# Mutating a nanobody against a plasmid stabilization protein

The target, a plasmid stabilization protein from Verrucomicrobiota (possibly one domain of it): MKPYVFHREADEEFLEALRYYARISPELGGRFYDEMEKLLGDVRKAPLRYRVIRQPVRRHLSEIFPYALFYVDRPEDVWVLAVAHFRRKPLYWTHRLG

The starting nanobody, numbered sequentially along the chain: QVQLVESGGGLVQAGGSLTLSCVASGRTSGIVAMGWFRQAPGKEREFVAAIRLLTGNTNYADSVKGRFTISRDDAKNTVYLQMNSLKPEETAVYYCAAARSVDNVSFTERYDYWGQGTQVTVSS

Co-folded model of the target and the binder:
Amino acid sequence: MKPYVFHREADEEFLEALRYYARISPELGGRFYDEMEKLLGDVRKAPLRYRVIRQPVRRHLSEIFPYALFYVDRPEDVWVLAVAHFRRKPLYWTHRLG
Amino acid sequence: QVQLVESGGGLVQAGGSLTLSCVASGRTSGIVAMGWFRQAPGKEREFVAAIRLLTGNTNYADSVKGRFTISRDDAKNTVYLQMNSLKPEETAVYYCAAARSVDNVSFTERYDYWGQGTQVTVSS
């Protein structure tokens, strides 16, 4: 599968979300982790499949948690810019491109 | 129910390089971070490096930054520690550890599983 890299702030967002669900229950935390791994796998297998939100950034939505992966398909890797809750302000991650 | 097996330790001269490996087996689902600690005789076990397995984010002790690199395989059940420019004071038993939590990966108490350790000896 295509290599990937997380932006530091995307890593922090993943960590915060995982803590939130794990505090509710270890099982729910595990399900969130598995879902994020699934979304990442989907993107790695088909980086161009998911909707372009704002060139060059694409979004892949979870069907079971209110979260999405925002990413860029680069020649060498998939760059994960954000692990974003649906209620976050649109385009809040744009500074990460710079 | 998770077993961690280190390999790659040994004797190396100062300025040399060594690569440690750690393979996790058993019920490895739920392991979210892996790391390396070391313990010299008469000292407390100290943090060396850690990696969050899904995101690949790494953390290093200040004493090893720029010289050591932690990485993982694509299957996320093996981690490596590439150690370059080794110093005699880095002689220690190096332990692999695995955690079900990503919090405070530099603290020993956050790790749920430990290997038996591999000796690294750096001669002057």

The site was a largely helical face of the target, with F14, L15, L18 and Y33 forming a hydrophobic patch, D11, R19, E37 and R44 supplying charges, and strands contributing Y4 and F6. The nanobody met it with all three CDRs and some framework. All structures and binding outcomes here were computed, not measured.

## 1. I31F, R52Y, L54M, T55S

Against the starting design, I31F in CDR1 with R52Y, L54M and T55S in CDR2 was predicted to make a far poorer binder. Originally, I31 grazed target Y33, R52 formed a salt bridge with target D11, and L54 and T55 packed around target F14. The variant had no reliable pose, so I could not single out a cause.

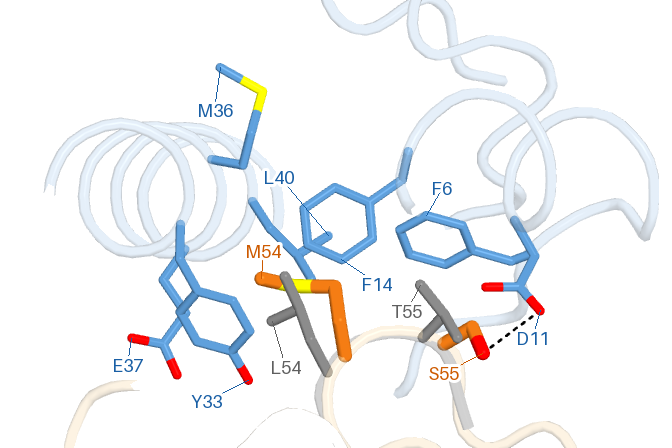
L54M and T55S near target F14 and Y33, with old side chains gray, new ones orange and target residues blue. In every panel, a dashed line is a polar contact in that particular model; some don't hold up in repeat predictions, and the text doesn't count them.

## 2. L53V, L54Y

The CDR2 pair L53V and L54Y sharply lowered predicted affinity. L53 had only brushed the target, whereas L54 had nestled against target F14, Y33, M36 and E37. Tyrosine may be too bulky there, though no convincing complex emerged to show it.

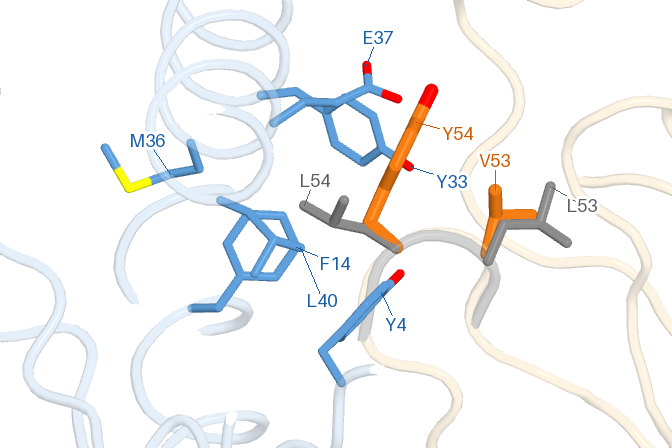
L54Y and L53V, laid onto the earlier pose, near target Y4, F14 and Y33.

## 3. R52K

R52K alone likely lost heavily on binding, and its placement became uncertain. Lysine kept the charge that had paired with target D11, so arginine's reach or flat guanidinium group probably mattered too.

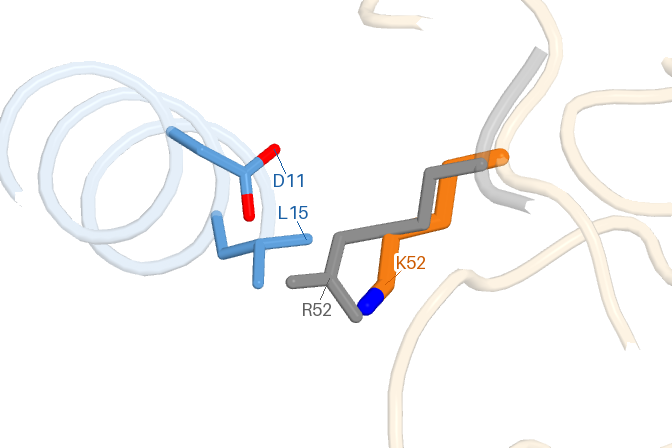
R52K beside target D11 and L15.

## 4. T55D, D103S

For T55D with D103S in CDR3, the computed verdict was a badly impaired binder. T55 had hydrogen-bonded to target D11, and D103 had paired with target R19. The mutations risked putting two acids together and removed a salt bridge partner, but with no dependable pose, either explanation was conjecture.

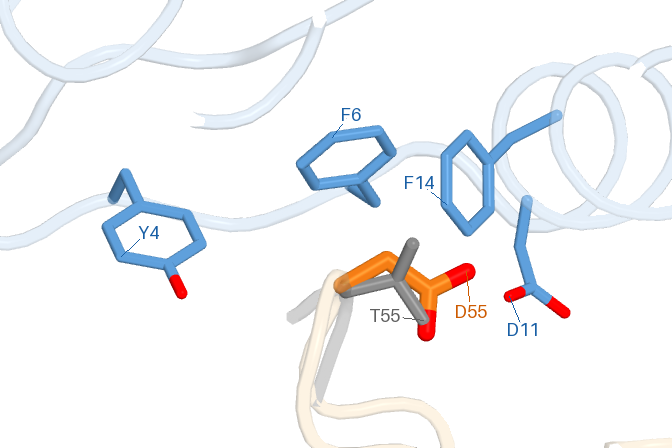
T55D, laid onto the earlier pose, near target F6, D11 and F14.

## 5. L54I, D103L

With L54I and D103L, predicted binding fell steeply. Isoleucine branches closer to the backbone and might fit poorly between target F14 and Y33, while leucine at 103 cannot pair with target R19. No trustworthy pose was available to distinguish these effects.

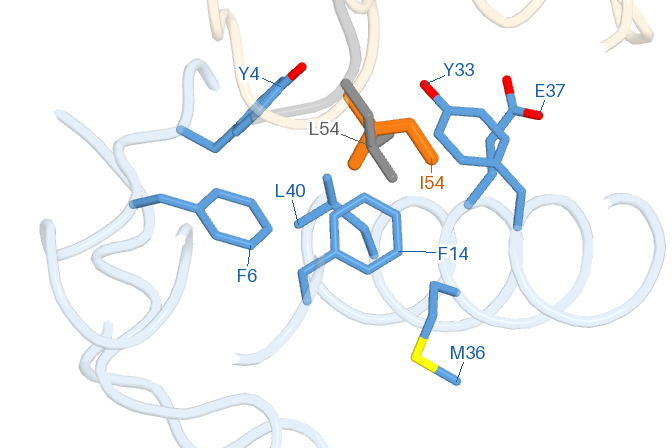
L54I among target F14, Y33, M36 and E37.

## 6. V32Y

V32Y in CDR1 was predicted to make a better binder. Valine had packed only against target Y33, whereas tyrosine also reached target L18. The larger ring presumably covered more of the hydrophobic patch. This became the working design.

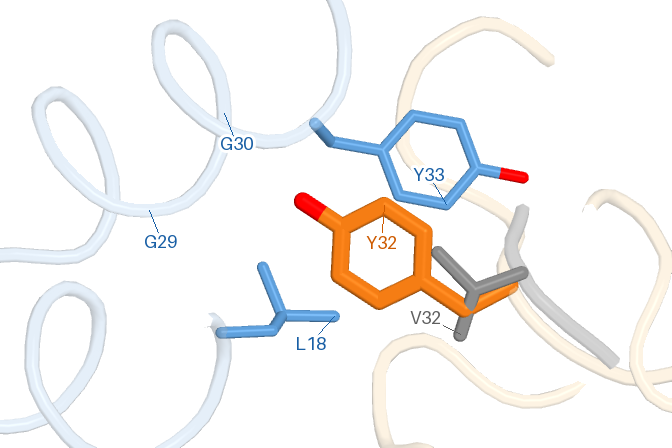
V32Y near target L18, G30 and Y33.

## 7. R52L

R52L cost the working design a great deal of predicted affinity. Arginine had both paired with target D11 and rested against target L15, and leucine kept only the L15 contact. Hydrophobic packing alone seemed insufficient beside that acid.

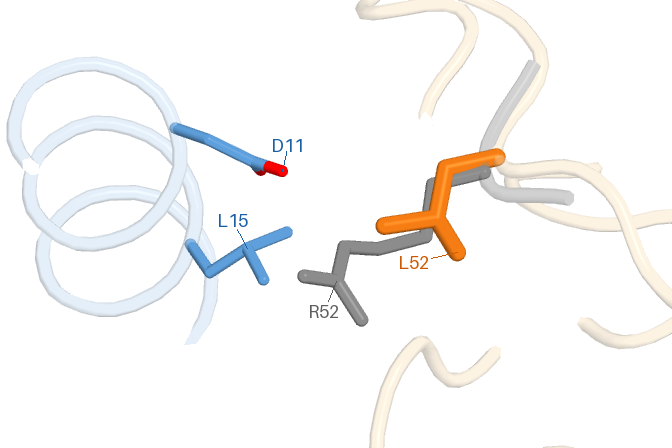
R52L beside target D11 and L15.

## 8. N57S, A99S

N57S in CDR2 with A99S in CDR3 likely won on binding. Asparagine had merely leaned on target D11, while serine hydrogen-bonded to it. Neither residue at 99 made a lasting target contact. Framework K76 also picked up target Y4.

The new hydrogen bond was a plausible cause, though untested alone. Notably, R52 lost its salt bridge, so that pairing could not be arginine's whole value. Both mutations entered the working design.

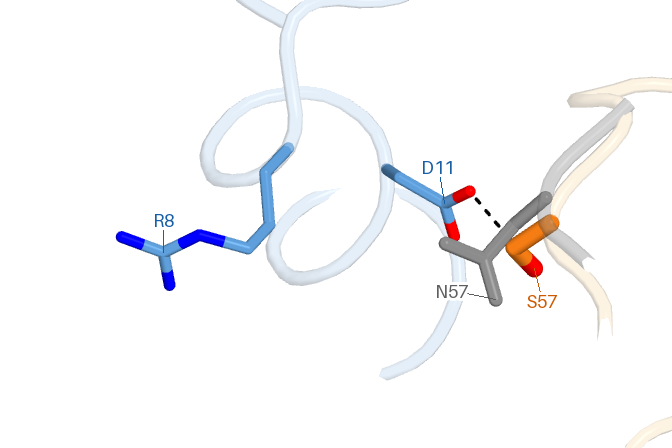
N57S near target R8 and D11.

## 9. T55Q, N104G, R110E, D112S

T55Q with the CDR3 mutations N104G, R110E and D112S was modelled as an improved binder. Glutamine retained threonine's packing on target F6, D11 and F14 and its hydrogen bond to D11. The CDR3 positions had no persistent target contact before or after.

Elsewhere, Y32 gained a hydrogen bond to the target G30 backbone, K76 exchanged target Y4 for a salt bridge with E37, and V102 shifted from target L15 to R19, where D103 lost its packing but kept its salt bridge. The interface may have settled differently, but no single mutation could be credited. All four were carried forward.

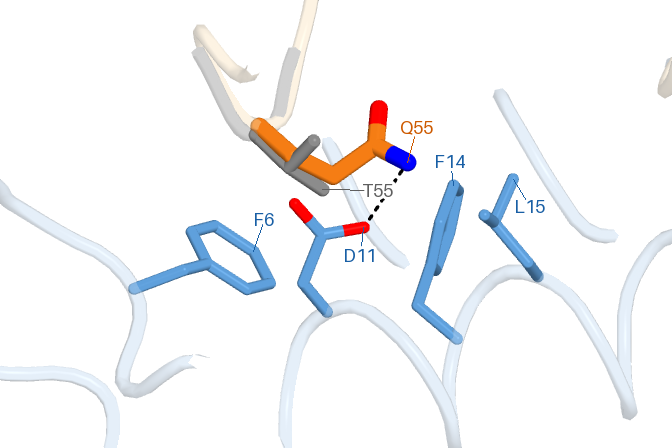
T55Q among target F6, D11, F14 and L15.

## 10. Y32I, L54I, S57T, V102I

Predicted binding dropped greatly with Y32I, L54I, S57T and, in CDR3, V102I. I32 kept target Y33 but lost L18 and the G30 hydrogen bond. I54 packed much as leucine had but lost a backbone hydrogen bond to target Y33, which binder I31 now made. T57 and I102 preserved their predecessors' contacts. I suspected the missing tyrosine most, although it was not isolated.

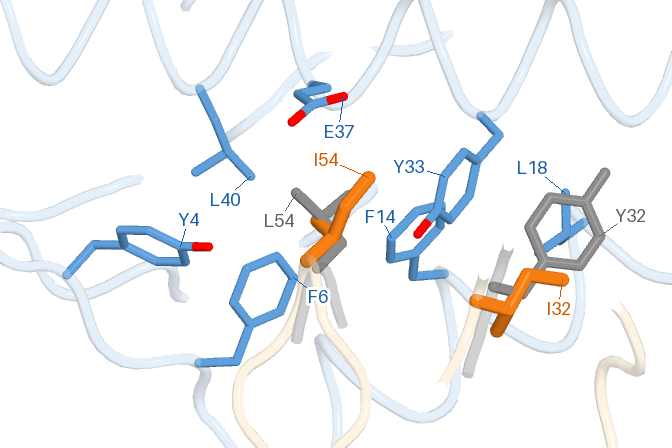
L54I and Y32I near target F14, L18 and Y33.

## 11. Y32F, R52K

Y32F with R52K was predicted to leave a much poorer binder. Lacking the hydroxyl, F32 made no hydrogen bond to target G30 and lay on L15 and L18 instead of L18 and Y33. K52 only skimmed target D11 and L15, and Q55 and K76 lost their polar bonds to the target. Since R52K had been costly alone, the hydroxyl's share remained unclear.

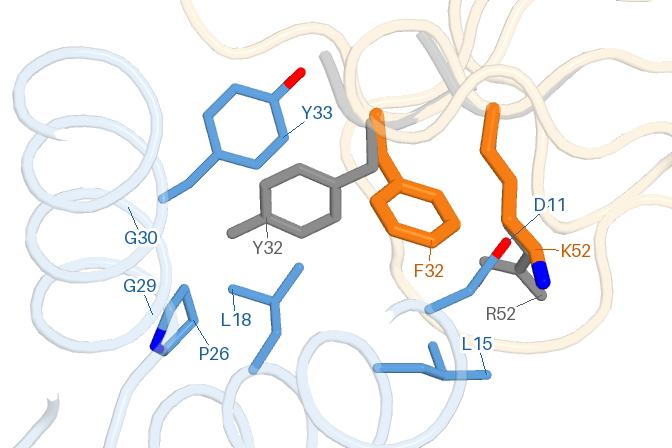
Y32F and R52K near target D11, L15, L18 and Y33.

## 12. I31V, Y32E, R52E, S57T

The I31V, Y32E, R52E and S57T variant lost much of its predicted affinity and could not be placed with confidence. Glutamate at 32 replaced a ring on the target's hydrophobic patch, and at 52 it reversed the charge near target D11. Either could have outweighed the two conservative changes.

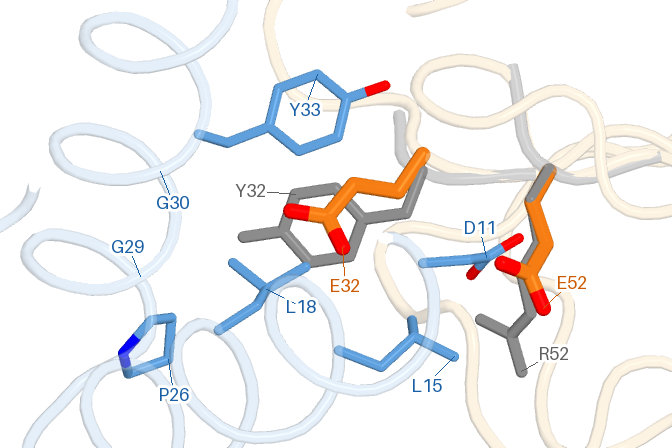
Y32E and R52E, laid onto the earlier pose, near target D11, L18 and Y33.

## 13. S57F, V102I

S57F with V102I likely lost by a wide margin on binding. F57 traded serine's hydrogen bond for packing on target F6, R8 and D11, and I102 added target L15. R52 regained its salt bridge, while Y32 lost its bond to target G30. The extra contacts apparently did not compensate for the lost hydrogen bonds.

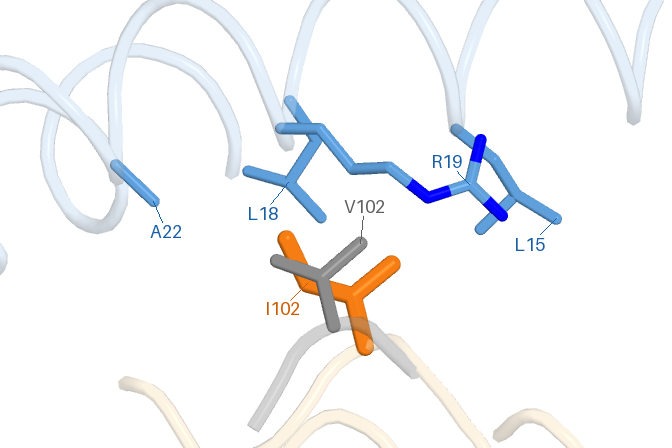
V102I near target L15, L18 and R19.

## 14. Y32L, Q55T

Y32L with the reversion Q55T came out as a severely impaired binder in the prediction. T55 reproduced glutamine's contacts, but L32 held only target Y33, giving up L18 and G30, and V102 moved from target R19 back to L15. Threonine had served in earlier working designs, so position 32 seemed the likelier cause.

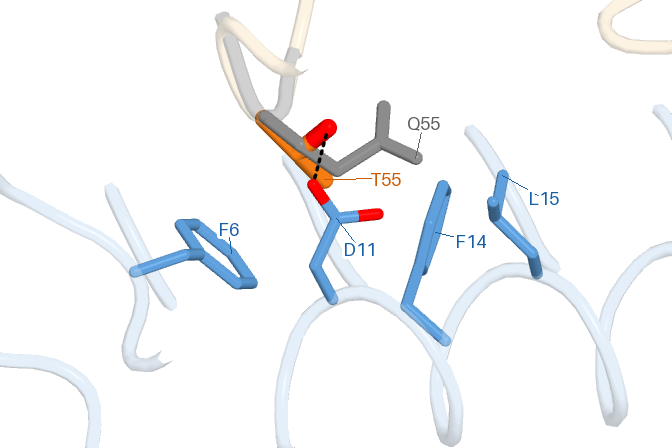
Q55T among target F6, D11, F14 and L15.

## 15. R52P

R52P brought a large decrease in predicted binding and left no credible pose. Proline removed the long side chain that had lain on target L15, and it may also have distorted the start of CDR2.

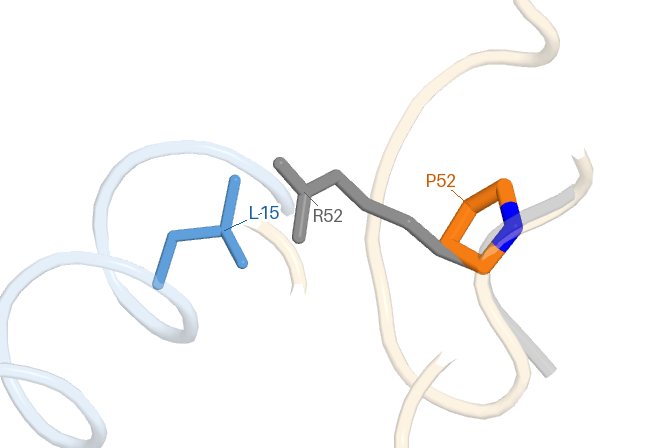
R52P, laid onto the earlier pose, near target L15.

## 16. I31V

I31V was predicted to leave binding about the same. Both side chains just grazed target Y33, so trimming one carbon probably removed little. The working design kept I31.

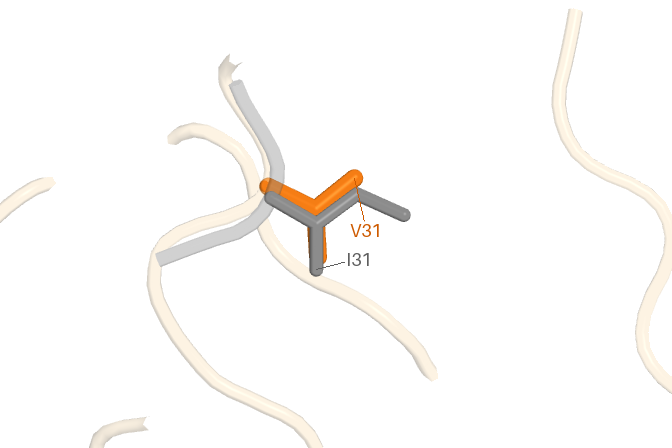
I31V, with no target residue close enough to be drawn.

## 17. Y32G, Q55T

Y32G with Q55T greatly reduced predicted affinity, and the pose became unreliable. Glycine offered nothing to replace the ring against target L18 and Y33, which I thought a likelier cause than restoring threonine beside target D11.

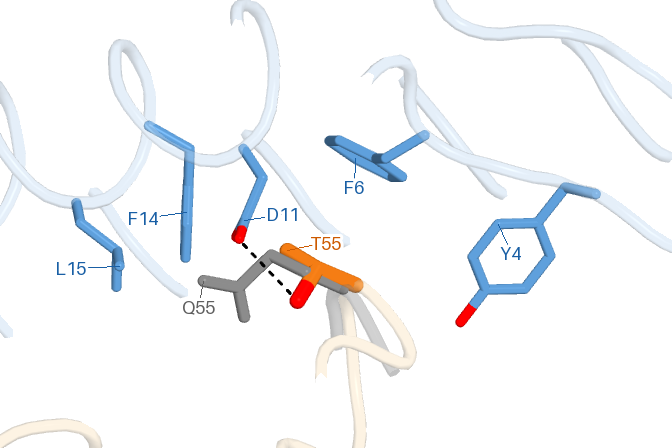
Q55T near target F6, D11 and F14.

## What the target wants

The best was design 9, carrying V32Y, T55Q, N57S, A99S, N104G, R110E and D112S. It had a confidently modelled interface and was predicted to bind far better than the start.

Its sequence: QVQLVESGGGLVQAGGSLTLSCVASGRTSGIYAMGWFRQAPGKEREFVAAIRLLQGSTNYADSVKGRFTISRDDAKNTVYLQMNSLKPEETAVYYCAASRSVDGVSFTEEYSYWGQGTQVTVSS

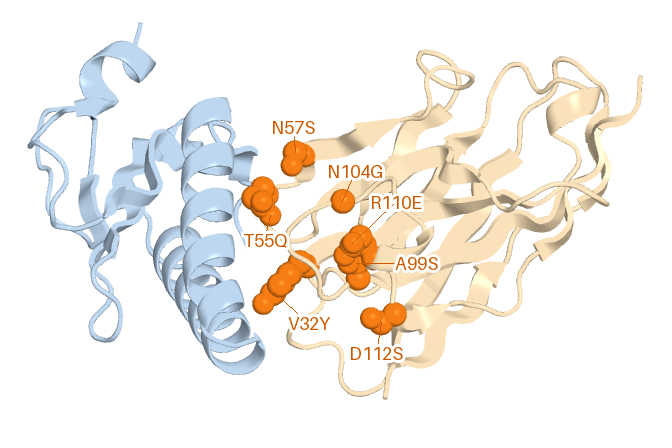
The final complex, with the target pale blue, the binder pale orange and side chains differing from the start as orange spheres.

The predictions favored tyrosine at binder position 32, covering target L18 and Y33 and hydrogen-bonding to the G30 backbone. They also favored arginine at 52, even without its salt bridge, since lysine, leucine and proline each scored much worse alone. L54 against target F14 and Y33 appeared worth keeping, though it was only ever mutated alongside other residues.

Around target D11, the favored side chains were neutral hydrogen-bond donors, Q55 and S57. At the edges, the best model had V102 on target L18 and R19, D103 paired with R19, and framework R72, D74 and K76 engaging target Y4, R44 and E37, respectively. Position 31 tolerated a slightly smaller side chain.

On these predictions, I would avoid replacing Y32 or R52, placing acids near target D11, removing the acid at 103, or trading hydrogen bonds for hydrophobic bulk, remembering that several of these cautions rest on combined mutations.